Researcher: How does a small helical protein grip a surface where alanines and a few larger nonpolar side chains lie among polar and charged ones? That is the problem at this site on a thioredoxin from Actinomycetaceae, and the binder is an 82-residue minibinder.

The target sequence is: MATLEITTENLQDTIEKNDIVFLDFWADWCPPCRAFGPVFEAASREHPEMVFGKVDTESQPALAAAFKITSIPTLVAFRGGKQVFAQPGALNAQGLGRVIAEVAQ

The starting binder is: DPNLSESERIFLEFLRELLKNKSSPRFIAIIVRNRPDSPEMREAIKEVFREALRSREYDREHVRRAMRQAEREGVLDMSEVQ

Computed backbone of the complex, before any changes:
């Protein structure tokens, strides 16, 4: 399953209608974001029951403000409609796998 | 307001849009919880709700539900708004 583009128009429904949601806050000018993107996308295919959403901070400044995003990439997770994780920095596949396992517990 | 950063002004405009669009009270509470934490922002957020209660652009009952949800979750003290 591919990643979902997240905007101010669909964030509410996404976190309210899905049990586990990960958000990758990113931008084109960000080399670590480009390294993390494929890792995030691969995880989305491994976990079809979860939502993996990408938030382009250039086109979604309101979402960046609302989540106090001051560095990118930043990974945010919701479970049951509540934020349960936020960490700046690119993760490799093993690191992301550990975060996913912790959020799913 | 000249005392607010650009990021803070963007946040407040987003909150106004959520209220105008009658976004769910739970979602609004999530957004308010993530606010920049300063006395200035707390007061600015309260003023947004105050303005919304006075304005025809907003659904008053929806605004009250959003305020109650934020207060119920301990996100912001709304006792001084009404």
């Amino acid at each position: 399953m591919a990643t979902l583009e997240i905007t101010t128009e669909n964030l509410q429904d996404t976190i309210e209608k899905n049990d586990i949601v990960f958000l990758d806050f990113w931008a084109d000018w960000c080399p670590p974001c480009r390294a993390f993107g494929p890792v995030f996308e691969a995880a989305s295919r491994e976990h079809p029951e979860m939502v993996f959403g990408k938030v382009d901070t250039e086109s979604q400044p309101a979402l960046a403000a609302a989540f106090k995003i001051t560095s990118i990439p930043t990974l945010v997770a919701f479970r049951g409609g509540k934020q349960v994780f936020a960490q700046p920095g690119a993760l490799n596949a093993q690191g992301l796998g550990r975060v996913i396992a912790e959020v799913a517990q | 307001d000249p005392n607010l950063s650009e990021s803070e002004r963007i946040f407040l405009e987003f909150l106004r849009e959520l209220l105008k669009n009658k976004s769910s009270p739970r979602f609004i509470a999530i957004i308010v919880r993530n606010r920049p934490d300063s006395p200035e922002m707390r007061e600015a957020i309260k003023e947004v709700f105050r303005e919304a209660l006075r304005s025809r652009e907003y659904d008053r009952e929806h605004v009250r539900r959003a305020m109650r949800q934020a207060e119920r979750e301990g996100v912001l003290d709304m006792s001084e708004v009404q």

Modeller: Every structure and binding effect here is computed, not measured. In the starting model, the binder's first helix lays I10, F11 and F14 against the target helix around A62 and A66. Its second helix brings F27, I30, I31 and N34 to a neighbouring, largely nonpolar patch. Each mutant is compared with the parent sequence, meaning the best design so far.

Researcher: What does F11M+F27L+I30G do to the binder?

Modeller: It ranks far worse. In the parent, F11 rests on target A65 and A66, F27 on target L11, Q12 and I15, and I30 on target F78. The mutant has no reliable placement. Removing two rings and a whole side chain probably costs too much nonpolar contact, though no single mutation can be blamed.

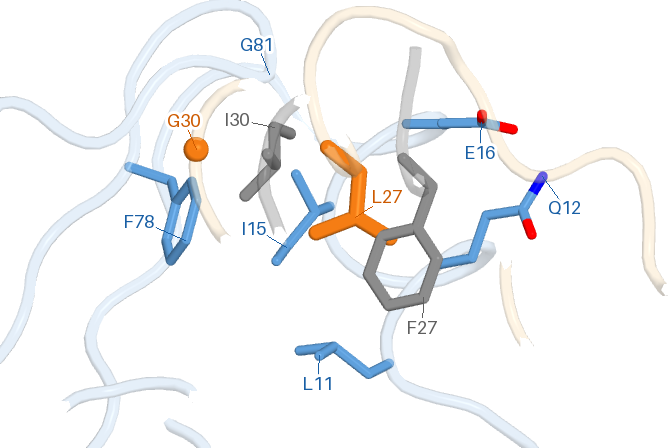
F27L and I30G near target L11, Q12, I15 and F78, with old side chains gray, new ones orange and target residues blue. Here and below, any dashes link polar atoms that lie close in one sampled model; the text goes by what most predictions agree on, which may be fewer bonds.

Researcher: And F14Y+F27Q?

Modeller: That is predicted to diminish binding greatly, and the docking becomes uncertain. Binder F14 normally sits among target T8, A62, L63 and A66. Tyrosine adds a hydroxyl there, while glutamine replaces the ring at 27 with an amide. Both polar groups may be costly to bury.

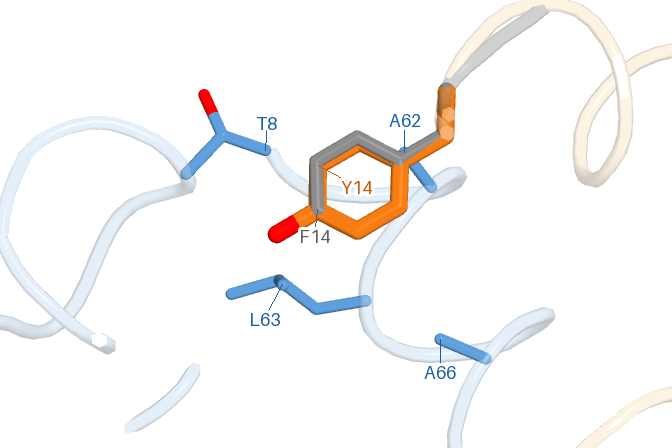
F14Y beside target T8, A62, L63 and A66, with the mutant laid onto the parent's pose.

Researcher: How does S7R+I10F+I30E fare?

Modeller: It ranks much lower, with no dependable binding mode. Binder S7 only grazes target A65, whereas I10 leans on target P61 and A62. A ring at 10 could crowd that helix, and glutamate at 30 puts a charge where isoleucine meets target F78.

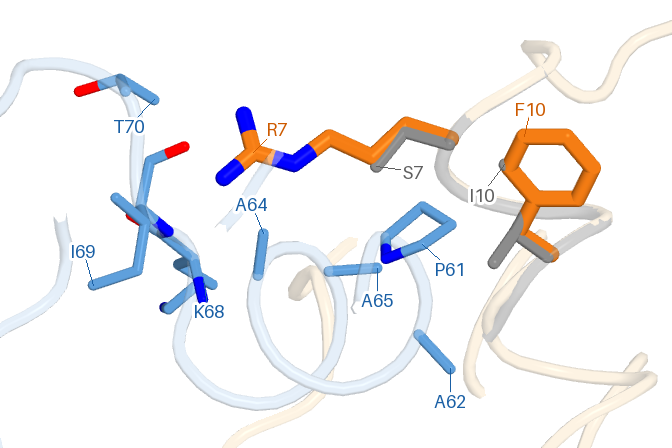
I10F and S7R near target P61, A62, A65 and K68, overlaid on the parent's pose.

Researcher: What about S24L+I31F+R35E?

Modeller: This mutant ranks far worse and cannot be placed with confidence. Binder S24 hydrogen-bonds to target E16 and, through backbone, to Q12; leucine has no hydroxyl to offer. Phenylalanine may be too large where I31 meets target A66. The parent's R35 only skims target K68, so the effect of reversing its charge is unclear.

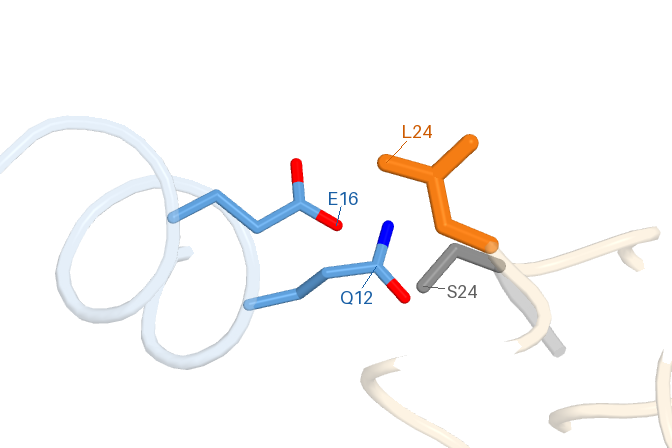
S24L beside target Q12 and E16.

Researcher: What happens with F11A+E80G?

Modeller: It is predicted to boost binding and becomes the parent sequence. Binder A11 keeps the contact with target A65 but gives up A66. Binder I10 shifts from target P61 to A65, I30 gains target F67, and P36 reaches target K68. A smaller residue at 11 may let the helices settle differently. Position 80 has no lasting target contact either way, but its contribution cannot be excluded.

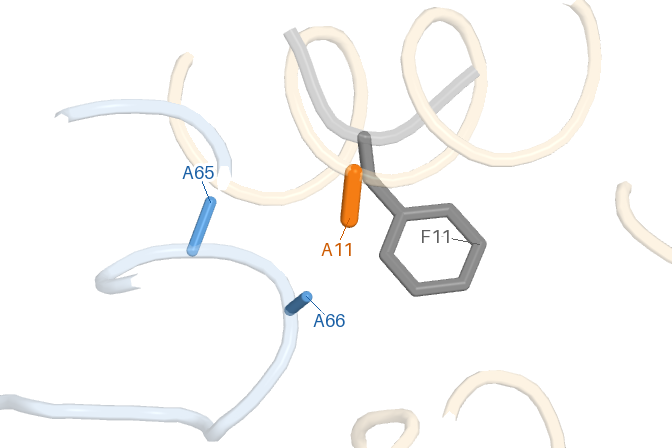
F11A beside target A65 and A66.

Researcher: From that parent, what about S7Q+F14V?

Modeller: The pair ranks much lower, leaving the complex ill defined. Binder S7 is marginal to the interface, so I suspect F14V. Valine is probably too short to span target T8, A62, L63 and A66 as the ring does, and it is less suited to a helix.

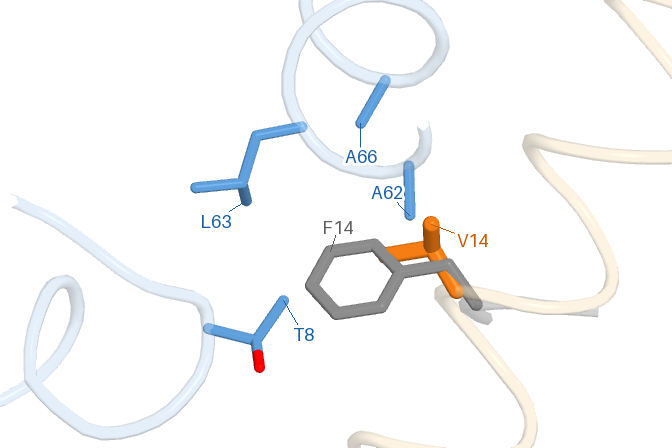
F14V among target T8, A62, L63 and A66.

Researcher: And S7E+F27V?

Modeller: Predicted binding diminishes sharply, and no trustworthy pose emerges. Valine keeps binder position 27 nonpolar but likely covers much less of target L11, Q12 and I15. The new charge at the interface edge, near target A65, could also contribute.

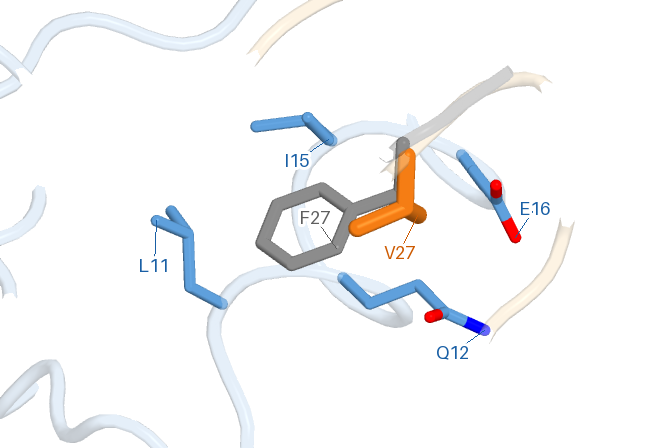
F27V near target L11, Q12, I15 and E16, with the mutant superposed on the parent's pose.

Researcher: How about I10M+F27M?

Modeller: It ranks far worse, without a settled orientation. Binder I10 now lies against target A62 and A65, and F27 still covers target L11, Q12 and I15. Methionine is hydrophobic but flexible, so the result suggests that shape matters at one or both positions.

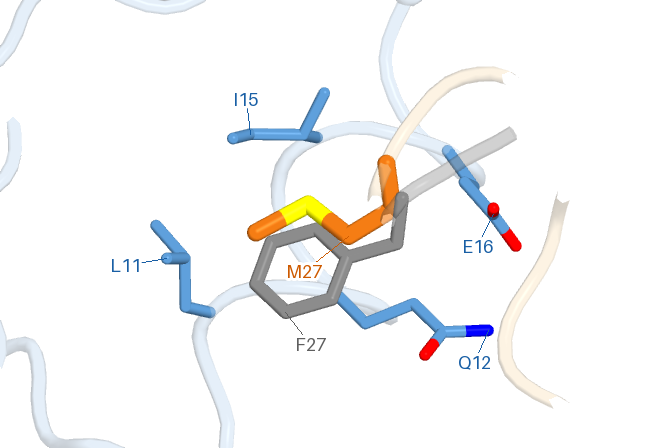
F27M beside target L11, Q12, I15 and E16.

Researcher: What does S23K+E40D do?

Modeller: This one ranks higher and is carried forward. Binder S23 only brushes target Q12, while the longer lysine lies against it. Elsewhere, binder R35 gains a hydrogen bond to the backbone of target A65 and contact with target K68. Binder D37 forms a salt bridge with K68, as P36 loses touch with it. These polar contacts plausibly help. Position 40 stays off the interface, but the two mutations share the credit.

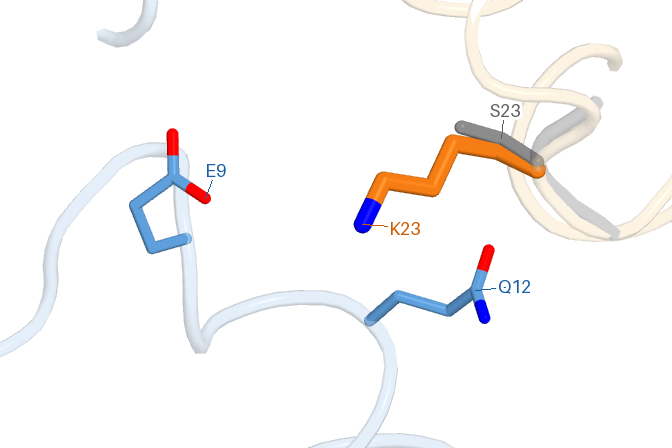
S23K near target E9 and Q12.

Researcher: And P2L+A44G?

Modeller: It ranks much worse. Neither binder position holds a steady contact with the target before or after, yet R35 loses its hydrogen bond to the backbone of target A65. Glycine may loosen the binder's third helix, but the contacts do not account for so large a drop.

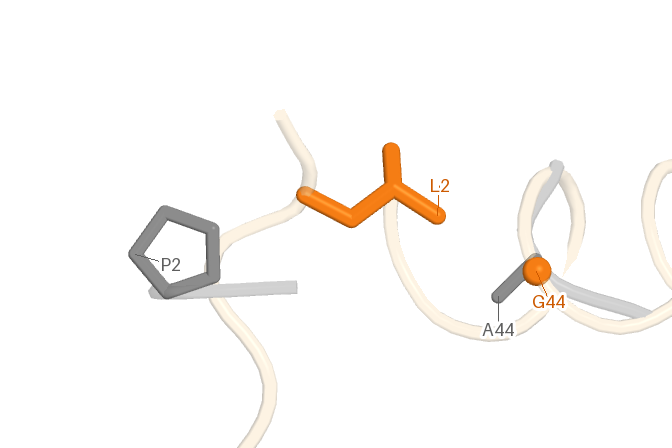
P2L and A44G, with the parent laid onto the mutant's pose and no target residue close enough to draw.

Researcher: How does S24G+F27D compare?

Modeller: It is predicted to diminish binding severely, and its placement is unreliable. Glycine removes the binder's serine hydroxyl near target E16. Aspartate puts a short, charged side chain where F27 covers target L11 and I15, and E16 nearby may repel it.

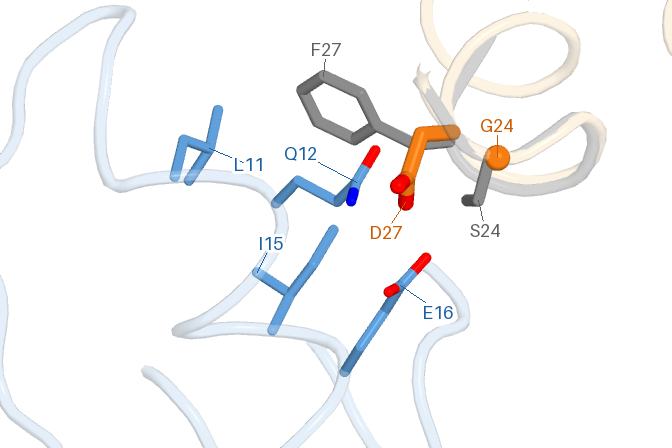
F27D and S24G near target L11, Q12, I15 and E16, overlaid on the parent's pose.

Researcher: What about A11R+R35H?

Modeller: That ranks lower. Binder R11 touches target A66 as well as A65, but brings its positive charge close to target K68. Binder H35 makes a backbone hydrogen bond to K68, yet lacks arginine's bond to the A65 backbone and its packing against A66 and K68. Binder N34 also loses target F67. Repulsion and lost packing probably outweigh the gains.

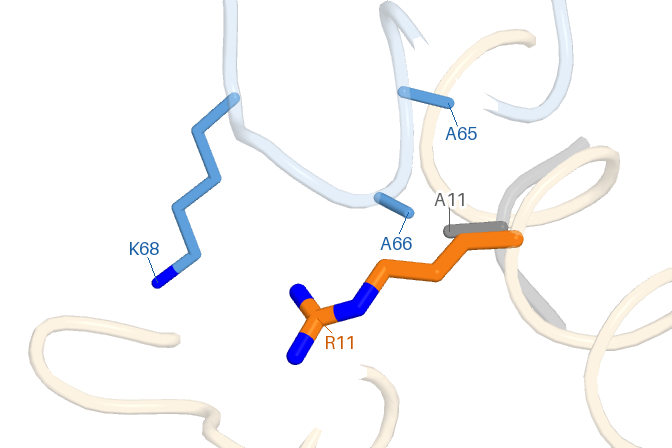
A11R beside target A65, A66 and K68.

Researcher: And F14M+R35L?

Modeller: It ranks far lower, with no convincing docked structure. Methionine lacks the flat face that binder F14 presents around target L63 and A66. Leucine cannot replace the side-chain hydrogen bonding of binder R35 to the target A65 backbone. Either loss could matter.

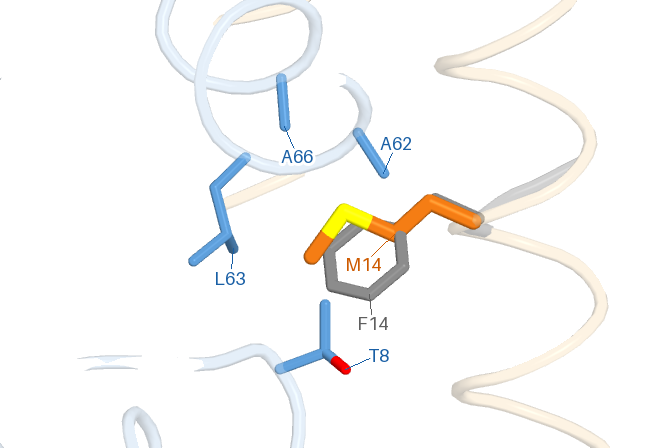
F14M among target T8, A62, L63 and A66.

Researcher: What comes of E8D+P36A+D59S?

Modeller: It is predicted to boost binding greatly and becomes the parent sequence. None of these binder positions has a persistent target contact before or after, so contacts do not explain the gain. Replacing proline might relax the loop between binder R35 and D37, but that is conjecture, and no mutation is isolated.

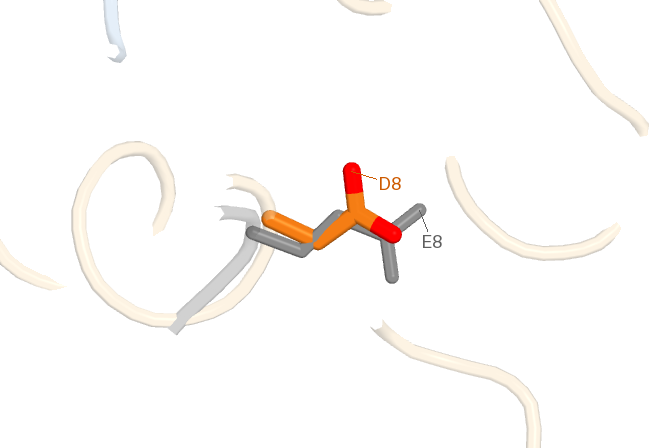
E8D on the binder, with no target residue near enough to draw.

Researcher: How does F14L+I30E do?

Modeller: It ranks much worse. Binder L14 retains target A62 but loses T8, L63 and A66. Binder E30 leaves target F67 and F78, instead lying against K82 and hydrogen-bonding to the backbone of Q83. Binder I31 loses target F67 too. The new polar contact apparently cannot repay the lost nonpolar packing.

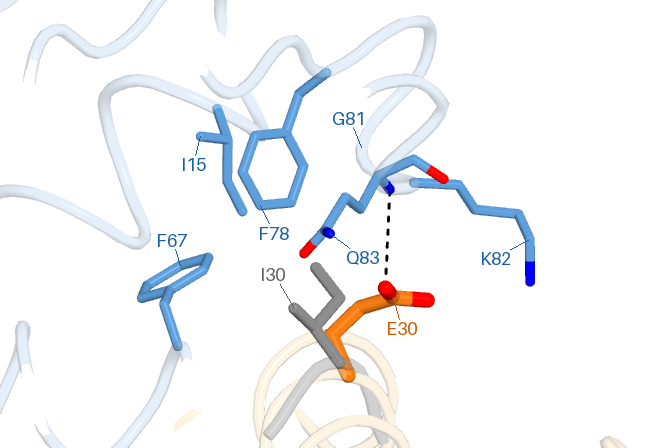
I30E near target F67, F78, K82 and Q83.

Researcher: And R26E+I31K?

Modeller: Predicted binding diminishes steeply, and the pose is in doubt. Binder I31 rests on target A66 and F67, where lysine would probably have to bury its charge. Binder R26 only grazes target E16, but glutamate there would bring like charges together.

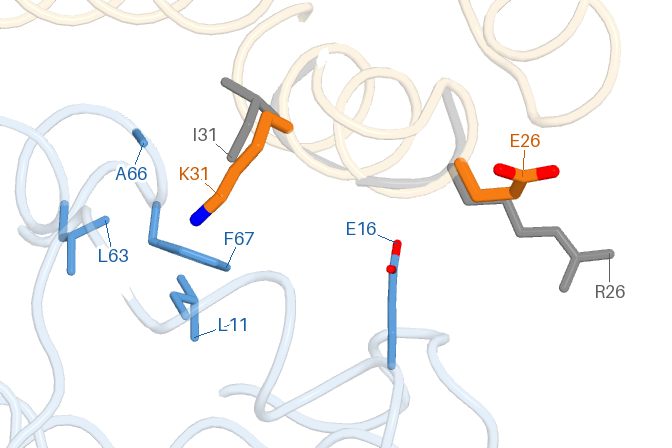
I31K and R26E near target L11, E16, L63, A66 and F67, with the mutant laid onto the parent's pose.

Researcher: What about A11W+I30Y?

Modeller: This ranks far worse and yields no dependable complex. Tryptophan adds great bulk where binder A11 meets target A65. Tyrosine must fit a ring and a hydroxyl where binder I30 nestles against target F67 and F78. Crowding at either spot is plausible.

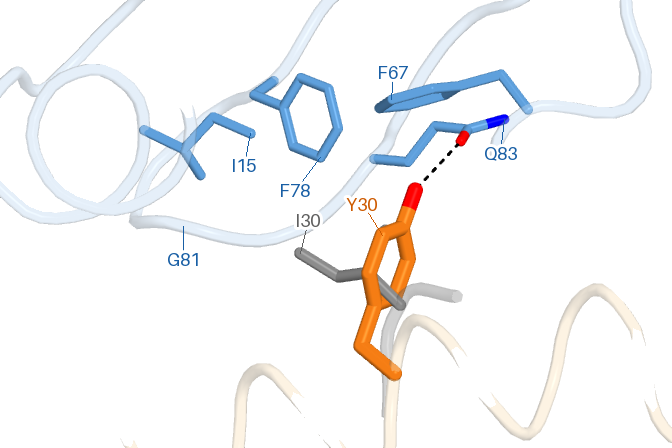
I30Y near target I15, F67, F78 and Q83.

Researcher: And I10H+F14L+R26Y?

Modeller: It ranks much lower, with its docking unresolved. Histidine brings a polar ring to where binder I10 meets target A62 and A65, and leucine again likely covers less than F14. Tyrosine removes the binder's positive charge near target E16. Their separate effects are unknown.

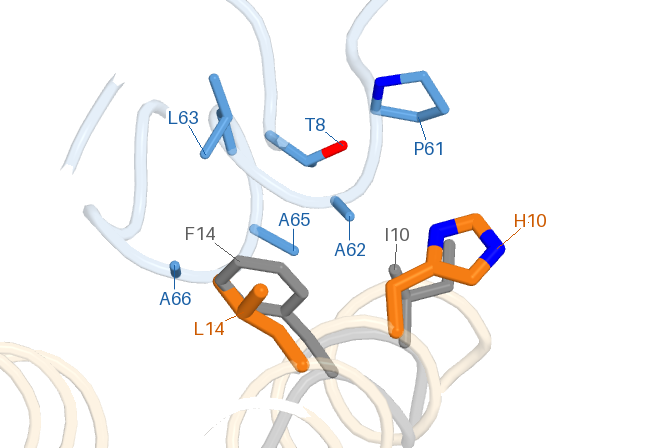
F14L and I10H near target T8, P61, A62, L63, A65 and A66.

Researcher: Which design is best overall?

Modeller: The one combining F11A+E80G, S23K+E40D and E8D+P36A+D59S. It ranks far better than the start, and its predicted interface is confident.

Its sequence is: DPNLSESDRIALEFLRELLKNKKSPRFIAIIVRNRADSPDMREAIKEVFREALRSREYSREHVRRAMRQAEREGVLDMSGVQ

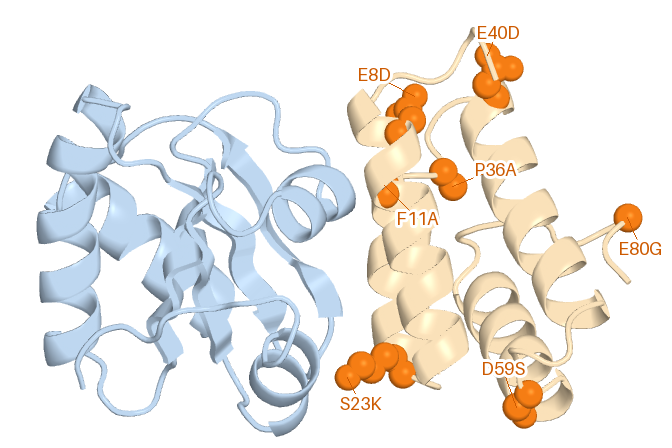
The whole final complex, with the target pale blue, the binder pale orange and side chains that differ from the start as orange spheres.

Researcher: So what does this target want from a binder?

Modeller: The predictions favor a closely fitted nonpolar centre. That means phenylalanine at binder position 14, against target T8, A62, L63 and A66, and another at 27, against target L11, Q12 and I15. They favor isoleucine at 10 for target A62 and A65, at 30 for F67 and F78, and at 31 for A66 and F67. Alanine suits position 11, facing target A65.

Around that centre, they favor matched polar partners. Binder K23 lies against target Q12, S24 hydrogen-bonds to target Q12 and E16, and N34 touches target F67 and bonds to Q83. Binder R35 reaches the target A65 backbone, and D37 pairs with target K68.

They disfavor replacing either phenylalanine, putting charges at 30 or 31, and placing tryptophan or arginine at 11. Positions away from the interface also deserve care, since changes there move the ranking sharply both ways. Because every mutant combines mutations, each preference for a single position remains an inference.